Biochemist: The target is the surface-adhesin protein E-like domain-containing protein from a Comamonadaceae bacterium.

Target sequence: MLAALALALGAGTVNAAAEWFTIVGDPRDPAVDTVQVDPTSIMGVGDLKLFKLRVNRQATRQNPRGVKFRSFESIAEVDCDRKAARYVRTQFYEAPLWQSSSTAVDYGTTTDSPMVFRAMEPNPADRIIRAVCTYR

Starting minibinder: ELERALRILERLAEEYGVEGELMSPDFDMNEYAEAVRIYRARERGISEEELARLLSRKYGYSERFIRVLFRAGEEARR

The predicted pose of the binder on its target:
């Protein structure tokens, strides 16, 4: 009787499947910058919208703490009045195409980590923000 | 050297409330190095504020963060 109740929570997480829509790039090519959004992840939370994205970079990048990465997957939030987005949580991957996970960063509600896709051409930030904000 | 410059940048970013831009997956050390090189080579007729606006548009960082990059680069040079 007691063991049956402990298993009910695990079933929900197994069924979470992302549906990746490509904004720029090619998700099969590790050598190009690629940004994908999961439109099924878009949800309203108060005055903000949350969504999932994942990014592959054509070259290894490094943050100031020495963490190297080629790709990452994030939850981001969009303020549609300001037309701006920030990262809420990011999982870094050392390998391209979202492989070999390394570390995660949780930005919480107070740290402003803007979603701007630096050095990416074409830059998809405005297109993504408009799409998320017009999504029904 | 580079490690000292990054520790200075980290301290200043926290002090000026832009640590989120520094820890962003969009940040890359090469963009910091480039911004510092451009600042050091600027023409005398271009103010720090005008240059920060130009680089903010180019890189997508806030003007405040760009100016922190400049300050960190100058402190590291000393």
């Amino acid at each position: 009787m007691l063991a049956a109740l402990a298993l009910a929570l695990g079933a929900g997480t197994v069924n979470a499947a992302a549906e990746w829509f490509t904004i720029v790039g090619d998700p099969r090519d590790p050598a190009v910058d690629t940004v994908q959004v999961d439109p099924t992840s878009i949800m309203g939370v108060g005055d903000l919208k949350l969504f999932k994205l994942r990014v592959n970079r054509q070259a290894t990048r490094q943050n100031p703490r020495g963490v190297k990465f080629r790709s990452f997957e994030s939850i981001a939030e969009v303020d549609c009045d300001r037309k701006a987005a920030r990262y809420v949580r990011t999982q870094f991957y050392e390998a391209p195409l979202w492989q070999s996970s390394s570390t995660a960063v949780d930005y919480g509600t107070t740290t402003d980590s803007p979603m701007v896709f630096r050095a990416m051409e074409p830059n998809p930030a405005d297109r993504i923000i408009r799409a998320v904000c017009t999504y029904r | 050297e580079l490690e000292r410059a990054l520790r200075i940048l980290e301290r200043l970013a926290e002090e000026y409330g832009v640590e989120g831009e520094l820890m962003s997956p969009d940040f890359d050390m090469n963009e910091y190095a480039e911004a510092v090189r451009i600042y050091r080579a600027r023409e005398r007729g271009i103010s720090e504020e005008e240059l920060a606006r130009l680089l903010s548009r180019k890189y997508g960082y806030s003007e405040r963060f760009i100016r922190v990059l400049f300050r960190a680069g100058e402190e590291a040079r000393r």

Structural biologist: All structures and binding effects here are computed predictions, with no experimental measurement behind them.

Biochemist: The first trial is E10R+M23N. What do the original residues touch?

Structural biologist: The binder's Glu10, in helix 1, forms a salt bridge with target Arg65. Its Met23, in helix 2, lies against that arginine and makes a backbone hydrogen bond to target Tyr107. The pair comes out ahead in the prediction and becomes the reference, the design to beat. Arg10 only brushes target Pro64, while Asn23 meets target Thr111 and Ser113 and hydrogen-bonds to the Asp112 backbone. Binder Asp26 also gains salt bridges to target Arg57 and Arg118. Asparagine may suit this polar loop, but neither mutation can be credited alone.

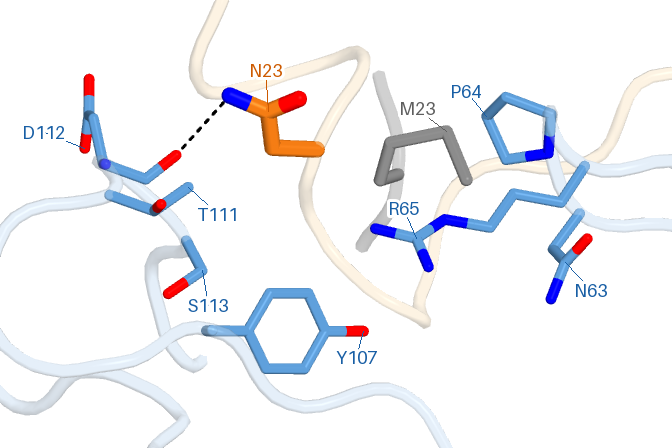
M23N near target Arg65, Tyr107, Thr111, Asp112 and Ser113, with the old side chain gray, the new one orange and target residues blue. Here and below, any dashes link polar atoms that lie close in one sampled model; the description keeps to bonds found in a majority of the models.

Biochemist: What about F27I+Y61E, both in binder loops?

Structural biologist: Phe27 rests on target Pro64, and Tyr61 on target Arg118. This is a poorer predicted binder, so the reference stays. Ile27 touches target Asn63 and Pro64. Glu61 forms a salt bridge with Arg118, but binder Glu21 loses its own, so the new charge may merely displace an existing partner.

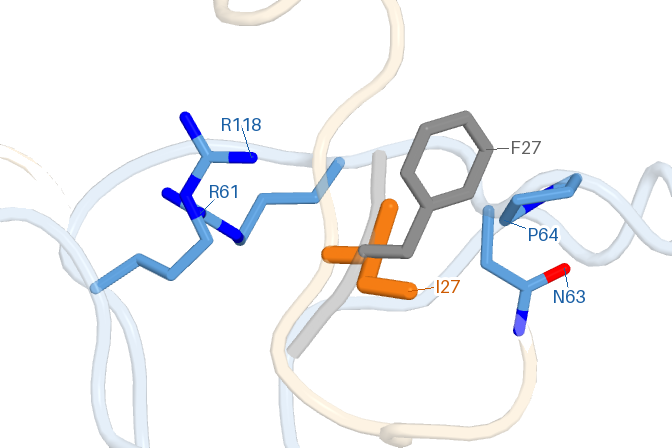
F27I beside target Arg61, Asn63, Pro64 and Arg118.

Biochemist: How does N30D fare?

Structural biologist: Asn30, in binder helix 3, grazes target Thr60, Arg61 and Gln62. The mutation comes out behind in the prediction. Asp30 grazes only Thr60, and binder Asp26 loses its salt bridge to target Arg118. Another acid near the binder's Asp28 and Glu31 may be unwelcome, though the contacts don't settle it.

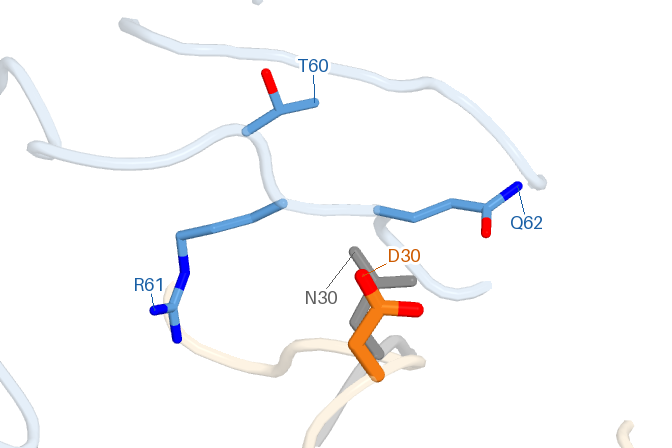
N30D with target Thr60, Arg61 and Gln62.

Biochemist: And Y61L by itself?

Structural biologist: It replaces the binder ring lying against target Arg118, and gives a poorer predicted binder. Leu61 still reaches that arginine, but binder Asp26 loses its salt bridge there and its contacts with target Val116 and Phe117. A flat aromatic ring may support the arginine better than a branched chain does.

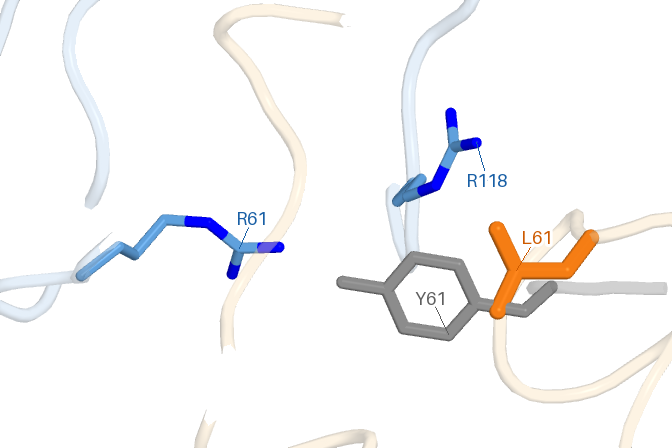
Y61L alongside target Arg61 and Arg118.

Biochemist: What happens with Y32F, in helix 3?

Structural biologist: Binder Tyr32 has no lasting contact with the target. Removing its hydroxyl yields a better predicted binder, which becomes the reference. Phe32 makes no steady contact either, so the interface doesn't explain the gain. Packing within the binder is one possibility.

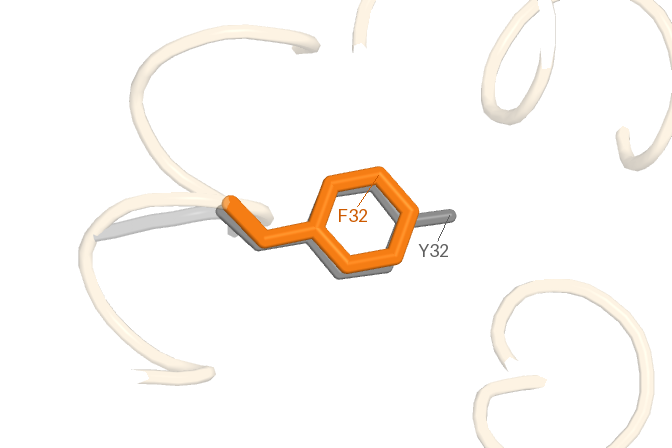
Y32F, with no target residue close enough to draw.

Biochemist: Next is N23H+Y59H.

Structural biologist: Binder Asn23 touches target Thr111 and Ser113 and bonds to the Asp112 backbone, while Tyr59, in helix 4, skims target Arg118 and Ala119. The pair falls far behind in the prediction. His59 skims the same residues. His23 lies against target Tyr107 and Thr111, with a backbone hydrogen bond to Tyr107, but lacks the Asp112 bond. Binder Asp26 also loses its salt bridge to target Arg57. The ring may fit the loop less well than a small amide, although either mutation could be responsible.

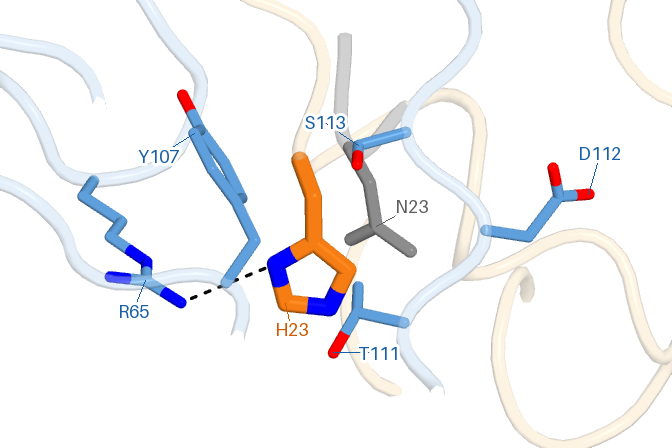
N23H among target Arg65, Tyr107, Thr111, Asp112 and Ser113.

Biochemist: F27G removes a whole side chain. What follows?

Structural biologist: The binder gives up a ring that rests on target Pro64, yet comes out about level in the prediction, and the reference keeps Phe27. Gly27 makes only glancing contacts, while binder Leu22 and Asn23 pick up target Arg65. The ring seems dispensable here, perhaps because its neighbors compensate.

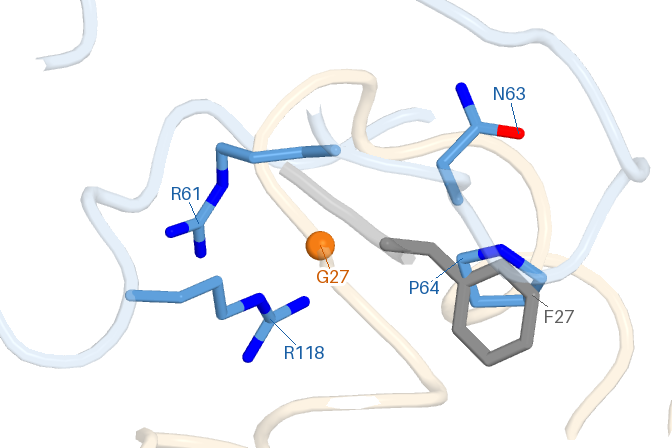
F27G near target Arg61, Asn63, Pro64 and Arg118.

Biochemist: What about P25Q+D26E, adjacent in the binder's loop?

Structural biologist: Pro25 sits against target Phe72, Tyr87 and Phe92. Asp26 forms salt bridges with target Arg57 and Arg118, makes a backbone hydrogen bond to Arg61 and touches Val116 and Phe117. The result is a much poorer predicted binder. Gln25 hydrogen-bonds to target Ser74, Thr90 and Tyr107, and Glu26 pairs with Arg57 and Arg61, but binder Asn23 loses its bond to target Asp112. The new polar contacts may not repay the loss of a rigid, nonpolar proline on an aromatic surface, though the two effects can't be separated.

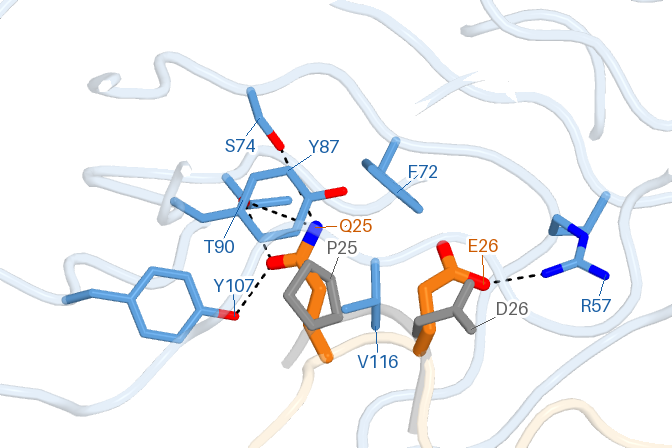
P25Q+D26E with target Arg57, Phe72, Ser74, Tyr87, Thr90 and Tyr107.

Biochemist: How does L6V do?

Structural biologist: Leu6, in binder helix 1, leans on target Pro64. With valine the design comes out ahead in the prediction and is the new reference. Val6 makes only light contact with the proline in this comparison. A shorter side chain might let the binder settle more easily, but no new contact accounts for the gain.

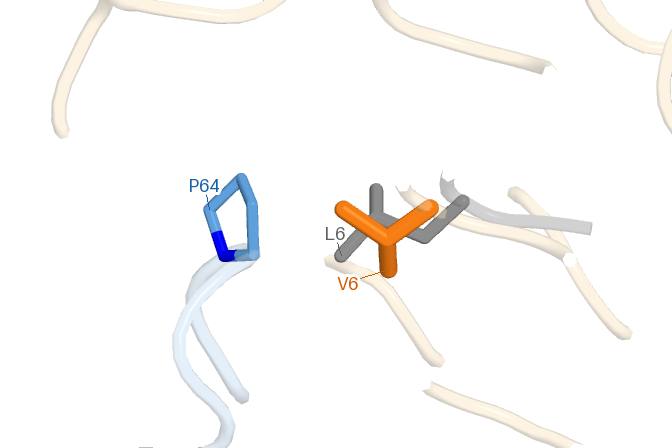
L6V next to target Pro64.

Biochemist: And E1M, at the binder's amino terminus?

Structural biologist: Glu1 makes no steady contact with the target. Predicted binding is essentially unchanged, so the reference stands. Met1 doesn't engage the target either, which probably explains the indifference, although binder Pro25 picks up target Tyr107.

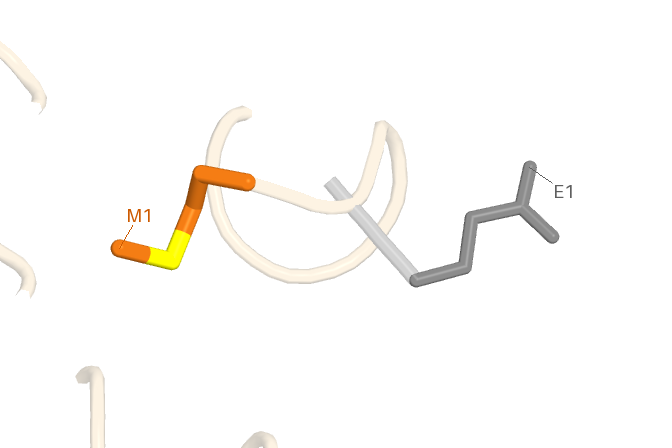
E1M, with the old binder laid onto the new pose and no target residue near enough to draw.

Biochemist: What does N30Y do?

Structural biologist: Binder Asn30 has just its light contacts with target Thr60, Arg61 and Gln62. Tyrosine comes out roughly even in the prediction and isn't kept. Its ring lies more fully against all three, and binder Met29 gains target Asn63. Covering more of this polar edge apparently brings no net benefit.

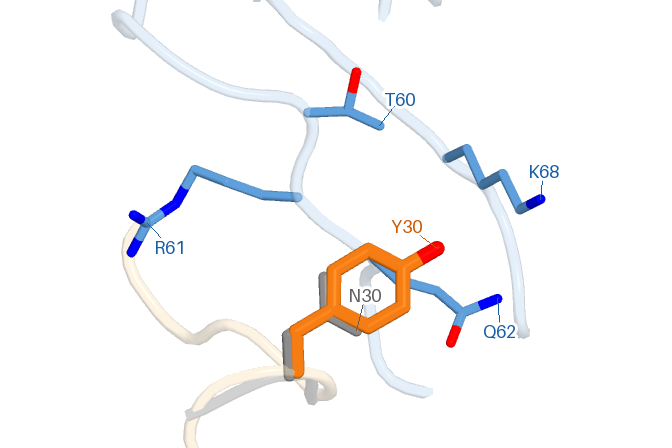
N30Y beside target Thr60, Arg61, Gln62 and Lys68.

Biochemist: Then comes N23Q+D26Y.

Structural biologist: Binder Asn23 holds the target's loop from Thr111 to Ser113, and Asp26 pairs with target Arg57 and Arg118. This design is a far poorer predicted binder. Gln23 contacts target Tyr107 in place of the loop. Tyr26 lies against target Arg57, Val116, Phe117 and Arg118, without the salt bridges or the backbone bond to Arg61. The longer amide may miss its partner, or the rigid ring may fit awkwardly; this trial can't say which.

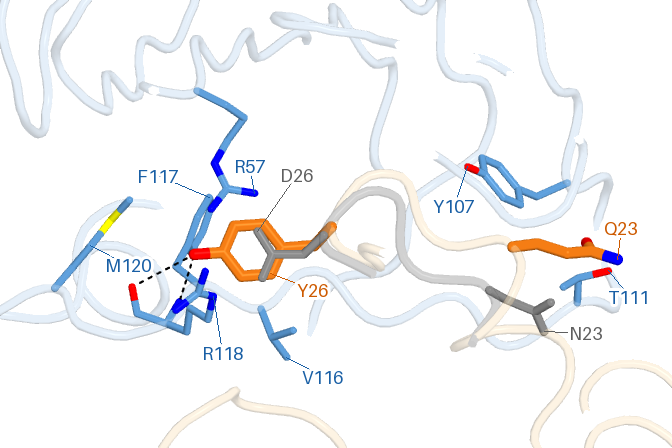
D26Y and N23Q among target Arg57, Tyr107, Thr111, Val116, Phe117 and Arg118.

Biochemist: What about N30Q?

Structural biologist: It lengthens the binder amide that brushes target Thr60, Arg61 and Gln62, and it comes out behind in the prediction. Gln30 brushes only Thr60, while binder Ser24 gains a hydrogen bond to target Arg118. Like aspartate, glutamine lets go of Arg61 and Gln62, but such faint contacts are a thin explanation.

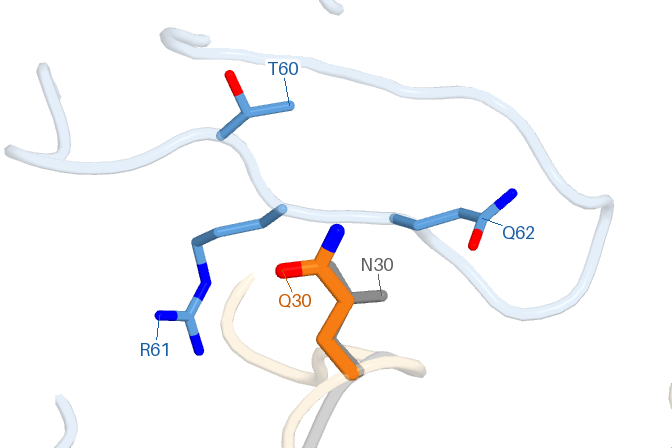
N30Q with target Thr60, Arg61 and Gln62.

Biochemist: How does L2A+E19R turn out?

Structural biologist: Leu2, in binder helix 1, just reaches target Gln62, and Glu19, in helix 2, just reaches target Asp112. The pair lands far behind in the prediction. Neither new residue holds a contact, so Arg19 makes no salt bridge with Asp112. Binder Met29 loses its packing against Gln62, and binder Arg10 comes close to target Arg65. Like-charge repulsion or disturbed helix packing could contribute, but neither mutation is isolated.

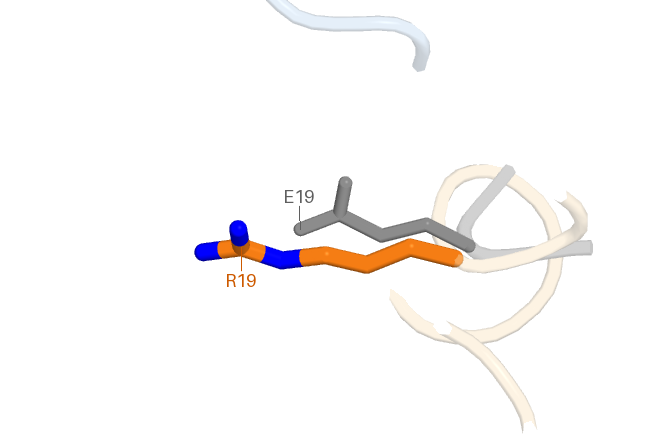
E19R, with no target residue close enough to show.

Biochemist: And E21Q, in helix 2?

Structural biologist: Binder Glu21 holds target Arg118 through a salt bridge and a backbone hydrogen bond. The neutral amide makes a poorer predicted binder. Gln21 still hydrogen-bonds to the arginine, but cannot pair with its charge. Since the shape hardly changes, the negative charge probably matters.

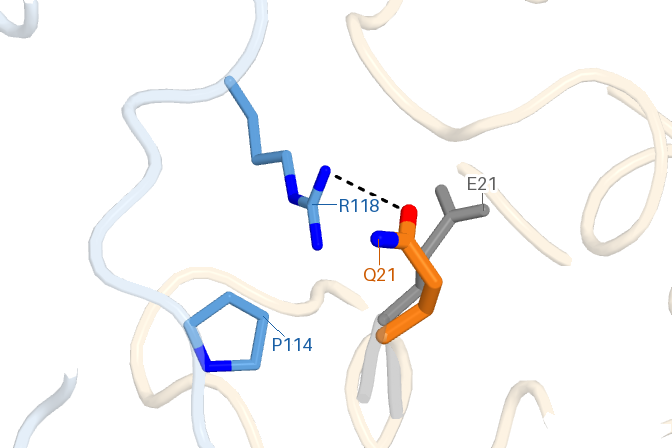
E21Q near target Pro114 and Arg118.

Biochemist: What happens with L22A, next door?

Structural biologist: Binder Leu22 rests against target Pro64. With alanine, the design is a much poorer predicted binder. Ala22 scarcely reaches the proline, binder Asn23 loses target Asp112 and Ser113, and binder Asp26 loses its salt bridge to target Arg57. Leucine's nonpolar bulk probably both covers the proline and positions the residues that follow it.

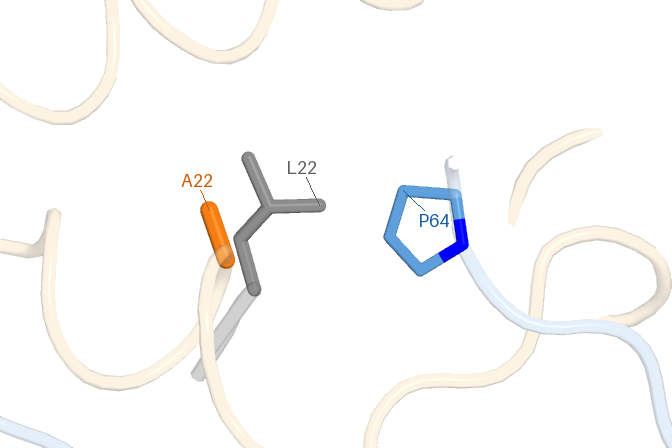
L22A beside target Pro64.

Biochemist: What about D26M?

Structural biologist: Binder Asp26 has salt bridges to target Arg57 and Arg118, a backbone bond to Arg61, and contacts with Val116 and Phe117. Methionine comes out ahead in the prediction and enters the reference. Met26 gives up the salt bridges, keeps the Arg61 bond and nestles against target Phe72 and Phe117. A flexible, nonpolar chain likely suits this aromatic pocket, where an acid would pay to shed its water. Glutamate is charged and tyrosine bulkier, which fits that reading, though each came with another mutation.

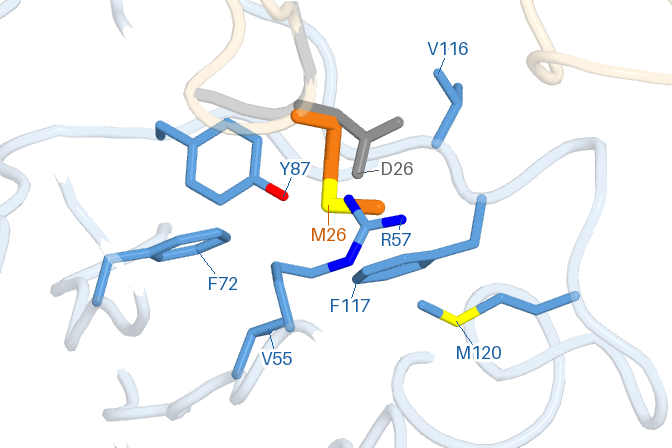
D26M among target Val55, Arg57, Phe72, Tyr87, Phe117 and Met120.

Biochemist: How does Y61D fare on that background?

Structural biologist: Binder Tyr61 now only skims target Arg61 and Arg118. Aspartate puts the design far behind in the prediction. Asp61 forms a salt bridge with Arg118, but binder Glu21 loses its own, and binder Glu31 loses its bridge to target Arg61. As with Glu61, the acid appears to compete for Arg118. Since leucine also fell behind, the tyrosine ring itself may matter, perhaps for the binder's own structure.

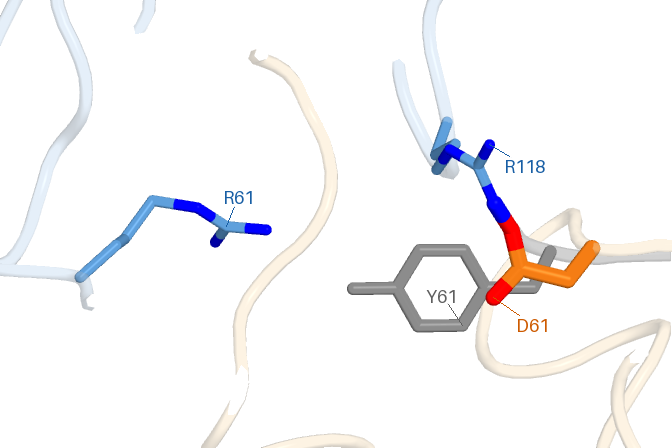
Y61D with target Arg61 and Arg118.

Biochemist: And N30Y, now with Met26 present?

Structural biologist: Binder Asn30 still lightly touches target Thr60, Arg61 and Gln62. This time tyrosine gives a far poorer predicted binder. The model finds no reliable placement on the target, so there are no contacts to interpret. A mutation that is neutral with Asp26 evidently need not be neutral with Met26.

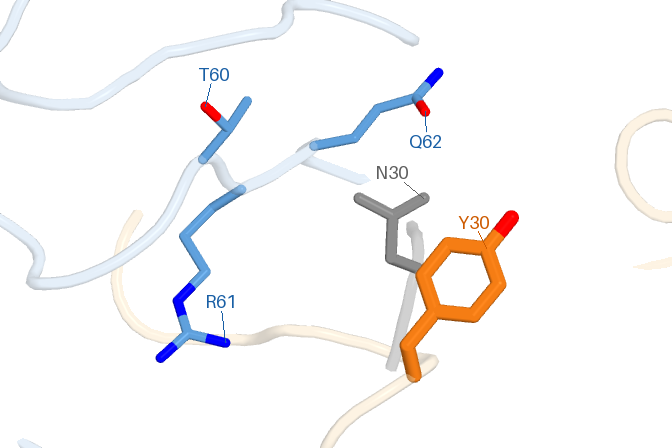
N30Y near target Thr60, Arg61 and Gln62.

Biochemist: Which design is best overall?

Structural biologist: The one carrying L6V+E10R+M23N+D26M+Y32F. It is a far better predicted binder than the start, and its interface is modelled with confidence.

Final sequence: ELERAVRILRRLAEEYGVEGELNSPMFDMNEFAEAVRIYRARERGISEEELARLLSRKYGYSERFIRVLFRAGEEARR

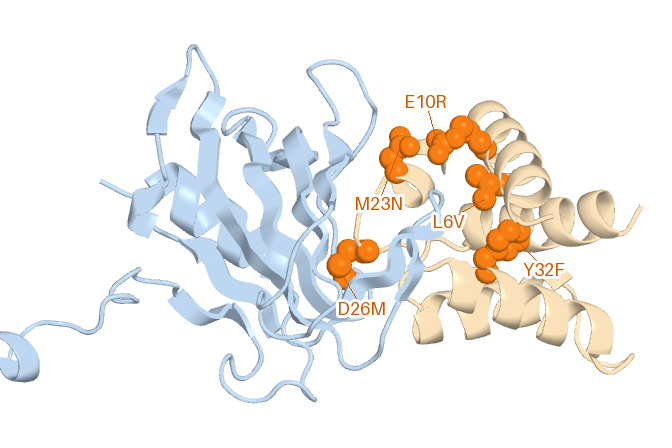
The whole final complex, with the target pale blue, the binder pale orange and side chains that differ from the start as orange spheres.

Biochemist: So what does this target want from a binder?

Structural biologist: The predictions favor nonpolar contact with its aromatic surface. Binder Pro25 covers target Phe72, Tyr87, Thr90 and Phe92, and flexible Met26 meets Phe72 and Phe117. Target Pro64 favors leucine's bulk at binder position 22, while valine suffices at 6 and the ring at 27 seems optional.

Around that center, they favor well-placed polar groups: binder Glu21 for target Arg118, Asp28 and Glu31 for target Arg61, and probably a short amide at 23 for the Asp112 backbone. They also prefer Phe32 and Tyr61 in the binder, for reasons the contacts leave unclear.

They argue against shrinking binder Leu22, neutralizing Glu21, replacing Asn30, or putting an acid at 61 to compete for target Arg118. An extra salt bridge or hydrogen bond does not by itself make a better predicted binder, especially when it displaces one already there.